Mutations in an antibody Fv directed at a SiaC family protein

The target was a SiaC family regulatory phosphoprotein domain-containing protein from Bacteroidota, or possibly one domain of it: MELISLESTKKTPNVLLDPSGKIRIGGRSIPEDASKFYDNILNWVLDYCHTPSDSTIVDIELEYFNSGSAKFVMQILRELSELLTEGKDLKVNWYYEEGDDDILERGEYYSSILDLEINFIETD

The starting antibody Fv comprised heavy and light variable domains: VH: EVQLVQSGAEVKKPGSSVKVSCKASGGTFSNYIISWVRQAPGQGLEWMGVIILLRGKANYAQKFQGRVTITADESTSTAYMELSSLRSEDTAVYYCARQPVTGLTTDDIPYWGQGTLVTVSS VL: NFMLTQPHSVSESPGKTVTISCTRSSGSIDSDPLQWYQQRPGSAPTTVIYDGSNRPSGVPDRFSGSIDSSSNSASLTISGLKTEDEADYYCQSEDLRYIGMVFGGGTKLTVL

Predicted structure:
Amino acid sequence: MELISLESTKKTPNVLLDPSGKIRIGGRSIPEDASKFYDNILNWVLDYCHTPSDSTIVDIELEYFNSGSAKFVMQILRELSELLTEGKDLKVNWYYEEGDDDILERGEYYSSILDLEINFIETD
Amino acid sequence: EVQLVQSGAEVKKPGSSVKVSCKASGGTFSNYIISWVRQAPGQGLEWMGVIILLRGKANYAQKFQGRVTITADESTSTAYMELSSLRSEDTAVYYCARQPVTGLTTDDIPYWGQGTLVTVSS
Amino acid sequence: NFMLTQPHSVSESPGKTVTISCTRSSGSIDSDPLQWYQQRPGSAPTTVIYDGSNRPSGVPDRFSGSIDSSSNSASLTISGLKTEDEADYYCQSEDLRYIGMVFGGGTKLTVL
Repeated sequence: MELISLESTKKTPNVLLDPSGKIRIGGRSIPEDASKFYDNILNWVLDYCHTPSDSTIVDIELEYFNSGSAKFVMQILRELSELLTEGKDLKVNWYYEEGDDDILERGEYYSSILDLEINFIETD
Repeated sequence: EVQLVQSGAEVKKPGSSVKVSCKASGGTFSNYIISWVRQAPGQGLEWMGVIILLRGKANYAQKFQGRVTITADESTSTAYMELSSLRSEDTAVYYCARQPVTGLTTDDIPYWGQGTLVTVSS
Repeated sequence: NFMLTQPHSVSESPGKTVTISCTRSSGSIDSDPLQWYQQRPGSAPTTVIYDGSNRPSGVPDRFSGSIDSSSNSASLTISGLKTEDEADYYCQSEDLRYIGMVFGGGTKLTVL
């Protein structure tokens, strides 16, 4: 599998997809066509989950994201959560700024829906 | 297509309980979030609670905590809502609704059952 | 948490355009998927708009939804009003804390 690294734009986040088990999505995610941006990322995650590393670390550092992006973040986290049912290690870190209850509540929502332990990290 | 079919109307005495069923067809039931919503005569829609089928877990509105129980039977694709200690103000039409979970359901459209009238009278 | 506030009633003549507002009391209106339901007397609600602006198959394109972040509100706009549009209309947003539904108080549309 290839490593994918995407630079952020005004409307799309930075993304790291490392087959050694490191996944990061950060910045602002307000694409006009979320499927056009996220489809390749989701396909990479699906392929990764066929032959995953023993340990996977996911860092979600989204400062803001629209509802279209939220759909794909849910799908990505759902696919990665299957690693736990296969006996692999998964650590999901969810970063939120102090006082940003909206971002924190979104992470808590994903954790609750997916029954997925998420490590919530407050930043300054 | 998703369809939700509810059990028939019921007449109950104060202090009793009612259990309304909601049978789903279409889609993948295990991915559903089923909410229960009631509407008293001439009133608006009032959310009562939800069951998240992926987890088999229910959450309840604070007003109904302790009186409502929401369950599901995946083998029959049926959700249930039981409301206990009935009072005359519980007279309402009770709806089940499939909430979309953006990213989990095949479409993002909420679907509603036809409603079940529960009349509580002495 | 938050409340959704709608006007109690609106009225307009056939062929005209009406807009029904839905204002969110706290948190951003565009944070969570927002729906609009139509309820005719004696019937269950049906979805006319989902996720802010999308129409289910079979809903006429004279129904449109929009979000205004500056006023923290959503709008349902019905153009070319028909007598069959006379109904109650509810906005609804998700409550992420309970994984539940928050409803507006409803708006009675009268087509005169």

The site was largely helical, with hydrophobic Met74, Tyr109 and Ile113 alongside charged Lys71, Arg78, Arg106 and Asp115. Heavy CDR-H3 lay against target Lys71, Met74 and Arg78, and light CDR-L3 against Arg106, Tyr109 and Ile113. Residues were numbered sequentially along each chain. All structures and binding effects were predicted by a model, and none was measured experimentally. Each mutant was made from and compared with the baseline, the best design up to that point.

The first mutant was heavy G103S + light L96Y. Heavy Gly103 had grazed target Lys71, Met74 and Gln75, while light Leu96 had rested on Arg106 and Tyr109. Computed binding went down sharply. No reliable pose emerged, and neither mutation could be singled out.

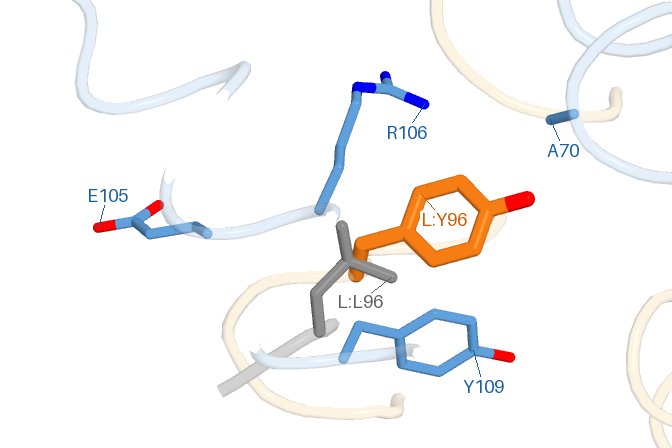
Light L96Y is shown with target Glu105, Arg106 and Tyr109, with the old side chain gray, the new one orange and target residues blue. Only one of the repeated predictions is pictured each time, with dashes for its possible hydrogen bonds; the text follows the consensus of the predictions, so the two can differ.

In heavy N31M+G103Q, the same glycine was replaced along with Asn31, which had hydrogen-bonded to target Arg78. The pair was computed to be strongly unfavorable. The model could not place this Fv with confidence, so loss of the asparagine's hydrogen bond was only one possible cause.

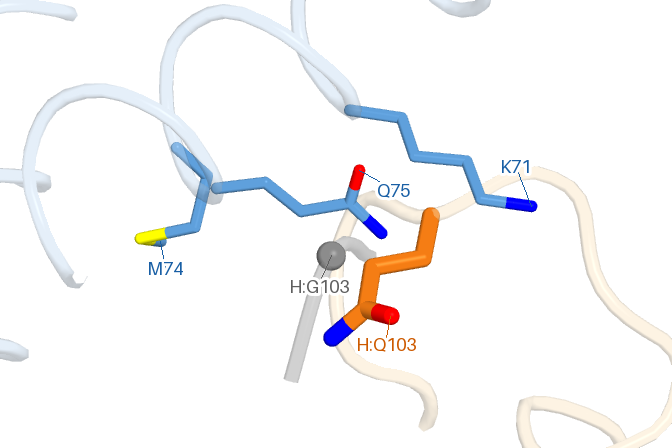
Heavy G103Q is laid onto the baseline pose beside target Lys71, Met74 and Gln75.

Heavy G103A added only a methyl group where the glycine had approached target Lys71, Met74 and Gln75. This mutant was much less likely to bind, by the model, and had no dependable pose. Its sensitivity to so small an addition suggested that the loop relied on glycine's close approach or its unusual backbone freedom.

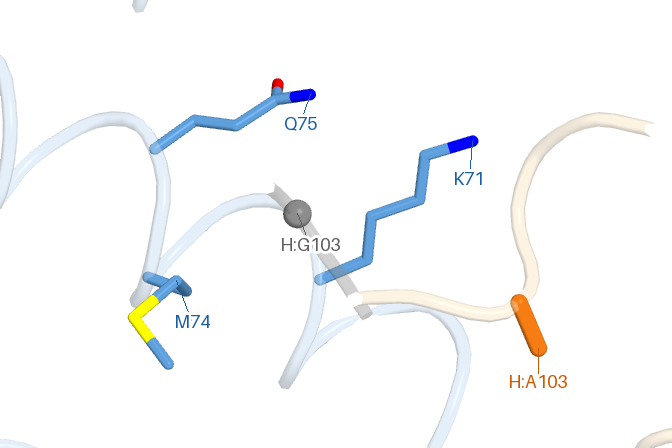
Heavy G103A is superimposed on the baseline pose with target Lys71, Met74 and Gln75.

Heavy G103L put a larger hydrophobic side chain next to the same target residues. It was predicted to bind more weakly, again with an uncertain pose. The penalty was milder than alanine's, so bulk alone could not explain it; leucine may have recovered some hydrophobic contact.

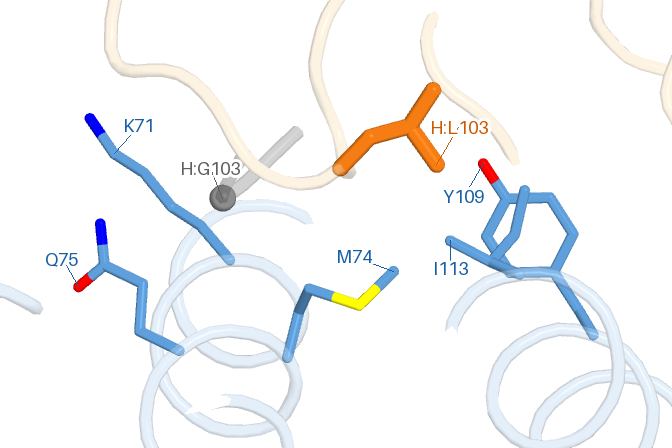
Heavy G103L is laid onto the baseline pose among target Lys71, Met74, Gln75, Tyr109 and Ile113.

Heavy G103P introduced a ring at this light contact with the target helix. The modelled interface deteriorated severely, and no trustworthy arrangement was found. Proline restricts the backbone, so the result was consistent with a need for glycine's conformational range. The starting design remained the baseline.

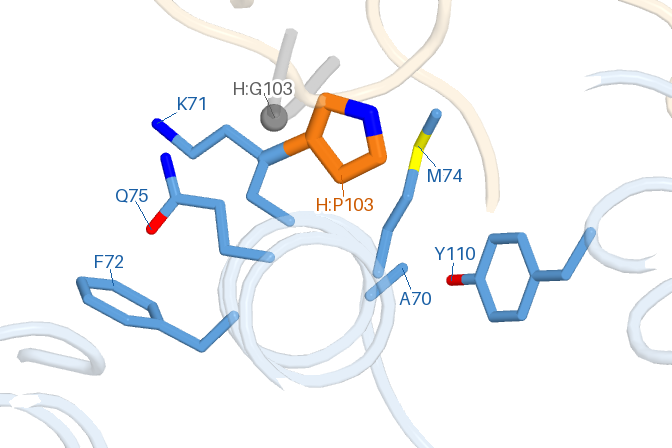
Heavy G103P is shown with target residues including Lys71, Met74, Gln75 and Tyr110.

Heavy V101I+T102P altered the two preceding residues. Val101 had brushed target Met74, Tyr109 and Ile113, and Thr102 had leaned on Lys71. Computed binding went up greatly, and this mutant became the baseline. Both new residues kept their predecessors' contacts, while heavy Arg55 lost a hydrogen bond to target Ser112, so the contacts did not explain the gain. Proline may have stiffened the loop in a suitable shape, but its effect was not separated from isoleucine's.

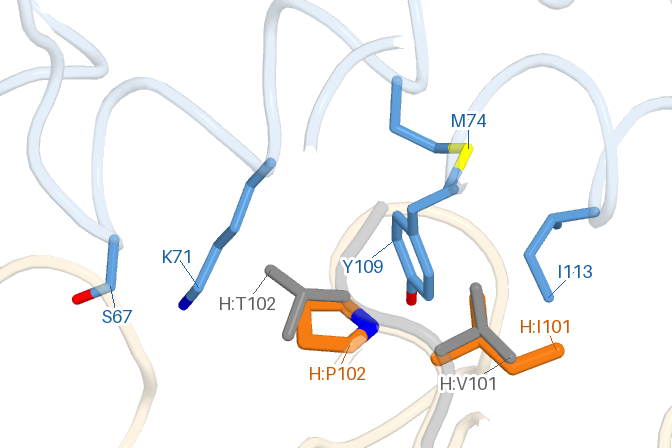
Heavy V101I+T102P is shown with target Ser67, Lys71, Met74, Tyr109 and Ile113.

Heavy I33L changed a CDR-H1 residue in marginal contact with target Ile113. The mutant was predicted to bind more tightly and was carried forward. Leu33 made no persistent target contact, but heavy Ile101 now packed against target Ile113 and heavy Arg55 against Leu114, although light Asp51 lost its hydrogen bond to target Ser67. The benefit was probably indirect, through the seating of neighboring loops.

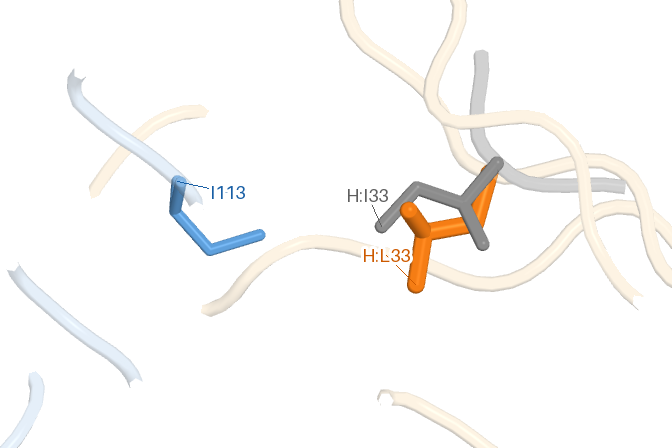
Heavy I33L is shown beside target Ile113.

Heavy R55S+G103L replaced the glycine skimming target Lys71, Met74 and Gln75 together with Arg55 of CDR-H2. That arginine had hydrogen-bonded to the backbone of target Ile113 and Leu114 and lain against Leu114 and Asp115. The combination was computed to be highly unfavorable. Ser55 had no lasting contact, whereas Leu103 nestled against target Ala70, Lys71, Met74 and Tyr109, and the heavy Pro102 backbone bonded to Tyr109. Leucine could therefore be accommodated, but its packing apparently did not compensate for losing both arginine and glycine.

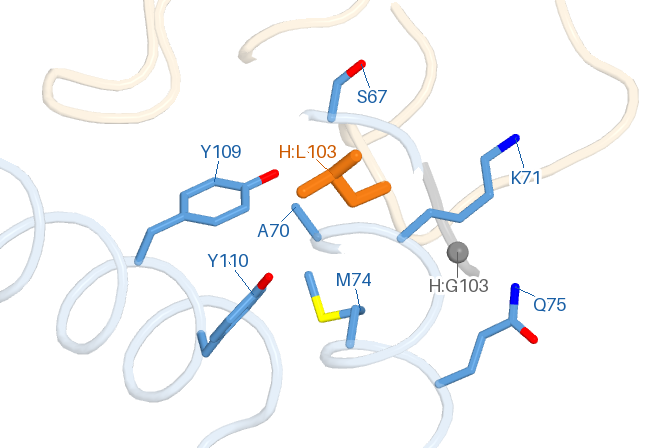
Heavy G103L is shown with target residues including Ala70, Lys71, Met74 and Tyr109.

Heavy P102D+D108W changed two partners of target Lys71: Pro102 had packed against it, and Asp108 had formed a salt bridge with it. The modelled interface deteriorated markedly. Asp102 supplied both packing and a salt bridge, but Trp108 found no stable partner, and light Asp30 lost its backbone hydrogen bond with target Ser67. Relocating the charge seemingly could not replace the earlier loop arrangement.

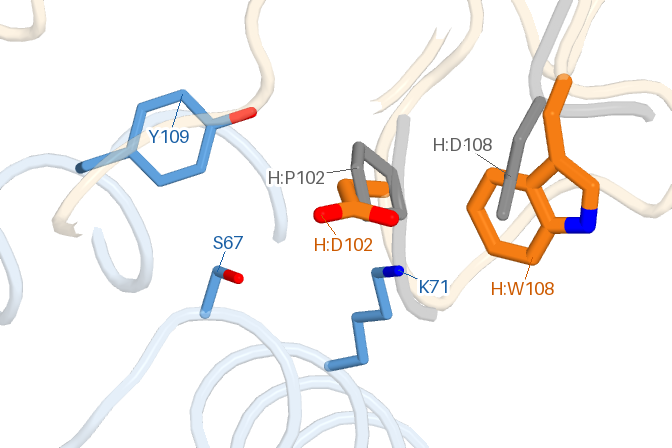
Heavy P102D+D108W is shown with target Ser67, Lys71 and Tyr109.

In light S31P+R97K, the original serine had bonded through its backbone to target Arg106, and the arginine had packed and formed a salt bridge with Glu105. Computed binding was essentially unchanged, and the baseline stood. Pro31 preserved the backbone bond, while Lys97 scarcely reached Glu105. Gains and losses elsewhere may have balanced, and the salt bridge appeared dispensable.

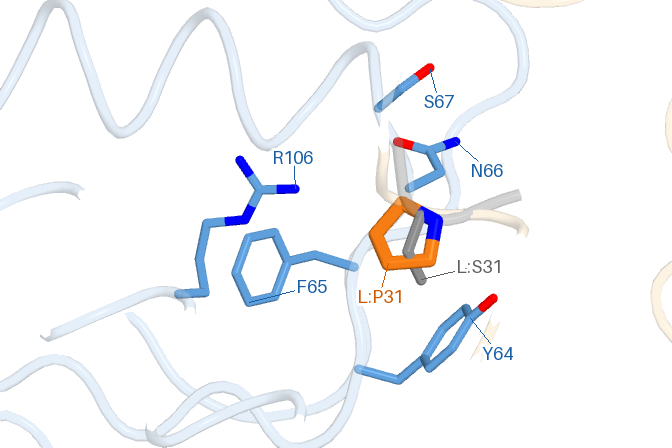
Light S31P is shown with target Tyr64, Phe65, Asn66, Ser67 and Arg106.

Light S31A removed the hydroxyl from the same partner of target Arg106. The mutant was about as likely to bind as the baseline, by the model, and was not retained. The backbone bond again survived, which probably explained the tolerance. Among other shifts, light Arg97 gained a salt bridge to target Asp102, and light Leu96 lost its packing against Arg106.

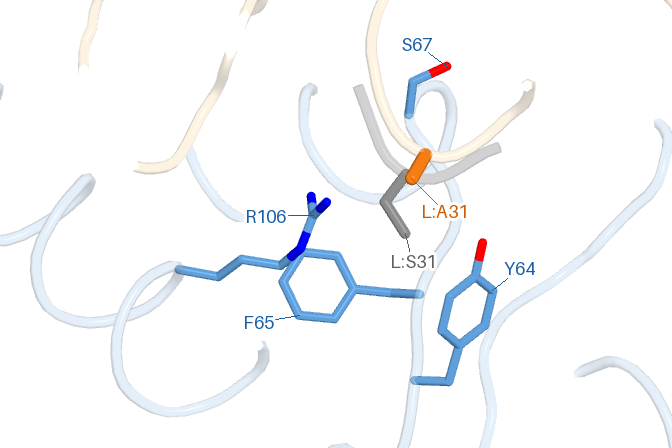
Light S31A is shown with target Tyr64, Phe65, Ser67 and Arg106.

Heavy I101W + light D30Y introduced two aromatic residues. Heavy Ile101 had rested on target Ile113, and light Asp30 had shared a backbone hydrogen bond with target Ser67. The mutant was predicted to bind far more weakly and could not be positioned reliably. Either large ring might have disturbed the fit of its loop.

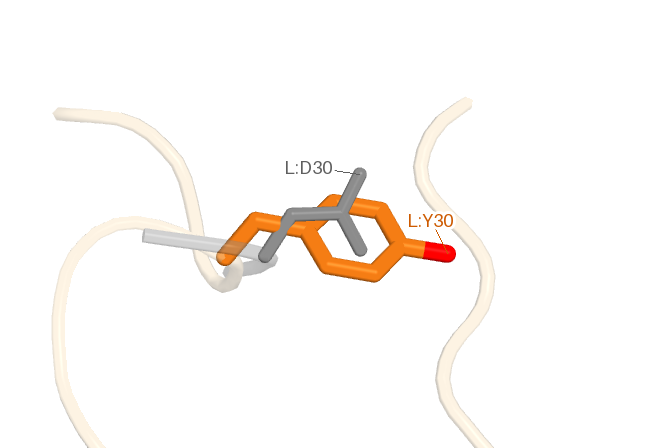
Light D30Y is laid onto the baseline pose, with no target residue near enough to be drawn.

Light G27H+E94L changed two residues with only glancing contacts in the baseline, Gly27 with target Asp102 and Glu94 with Tyr109. The modelled interface improved, and both mutations were kept. His27 packed against Asp102 and Leu94 against Tyr109. Light Leu96 also reached target Glu105, although heavy Arg55 lost its packing against Leu114. Histidine plausibly suited the acidic neighbor and leucine the aromatic ring, but neither was tested alone.

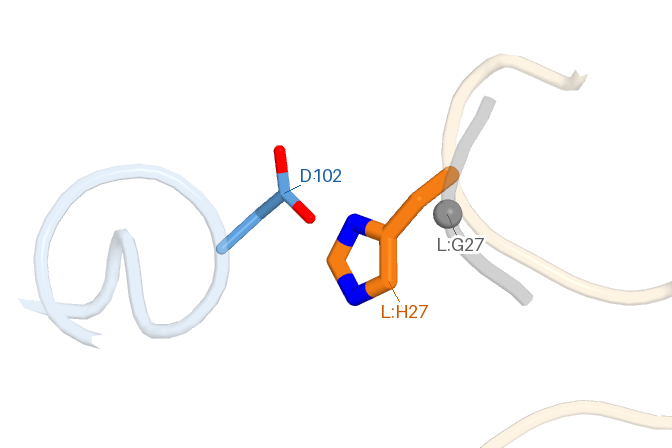
Light G27H is shown beside target Asp102.

Heavy I101W + light S28K replaced the isoleucine on target Ile113 and a serine that had packed against and hydrogen-bonded to target Tyr64. Computed binding went down steeply. Both new residues retained the packing, but light Lys28 lost the hydrogen bond and sat near the like charge of target Arg28. Despite new hydrogen bonds elsewhere, light His27 and Leu94 lost their packing, and heavy Leu104 left target Leu114. Charge repulsion, displacement by tryptophan, or both may have been responsible.

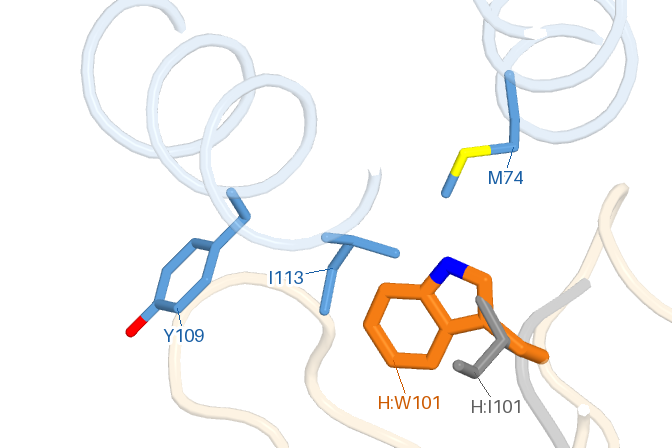
Heavy I101W is shown with target Met74, Tyr109 and Ile113.

The best design overall carried heavy I33L+V101I+T102P and light G27H+E94L. Its interface was modelled with confidence, and it was predicted to bind far more tightly than the start: VH: EVQLVQSGAEVKKPGSSVKVSCKASGGTFSNYLISWVRQAPGQGLEWMGVIILLRGKANYAQKFQGRVTITADESTSTAYMELSSLRSEDTAVYYCARQPIPGLTTDDIPYWGQGTLVTVSS VL: NFMLTQPHSVSESPGKTVTISCTRSSHSIDSDPLQWYQQRPGSAPTTVIYDGSNRPSGVPDRFSGSIDSSSNSASLTISGLKTEDEADYYCQSLDLRYIGMVFGGGTKLTVL

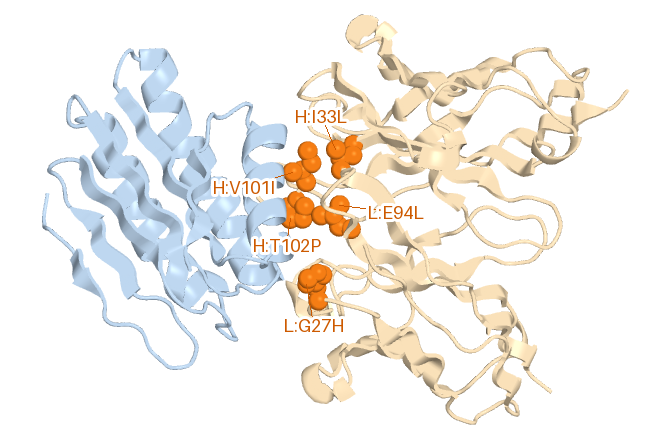
The final complex is shown with the target pale blue, the binder pale orange and side chains that differ from the start as orange spheres.

Taken together, the predictions favored aliphatic side chains over the target's hydrophobic surface: heavy Ile101 on Ile113, heavy Leu104 on Met74 and Leu114, and light Leu94, Leu96 and Ile99 around Tyr109. Polar partners bordered this patch, with heavy Arg55 at target Asp115, and light His27, Ser28 and Asp32 at target Asp102, Tyr64 and Arg106, respectively. Leucine was preferred at heavy position 33, as was the pairing of heavy Ile101 with Pro102, while light position 31, bonding to Arg106 through its backbone, tolerated alanine or proline. Tryptophan at heavy 101, lysine at light 28, loss of heavy Arg55 and relocation of the heavy Asp108 charge were disfavored, though each was seen only in double mutants. Most consistently, the predictions favored keeping glycine at heavy position 103, where every mutant bearing a side chain fared worse.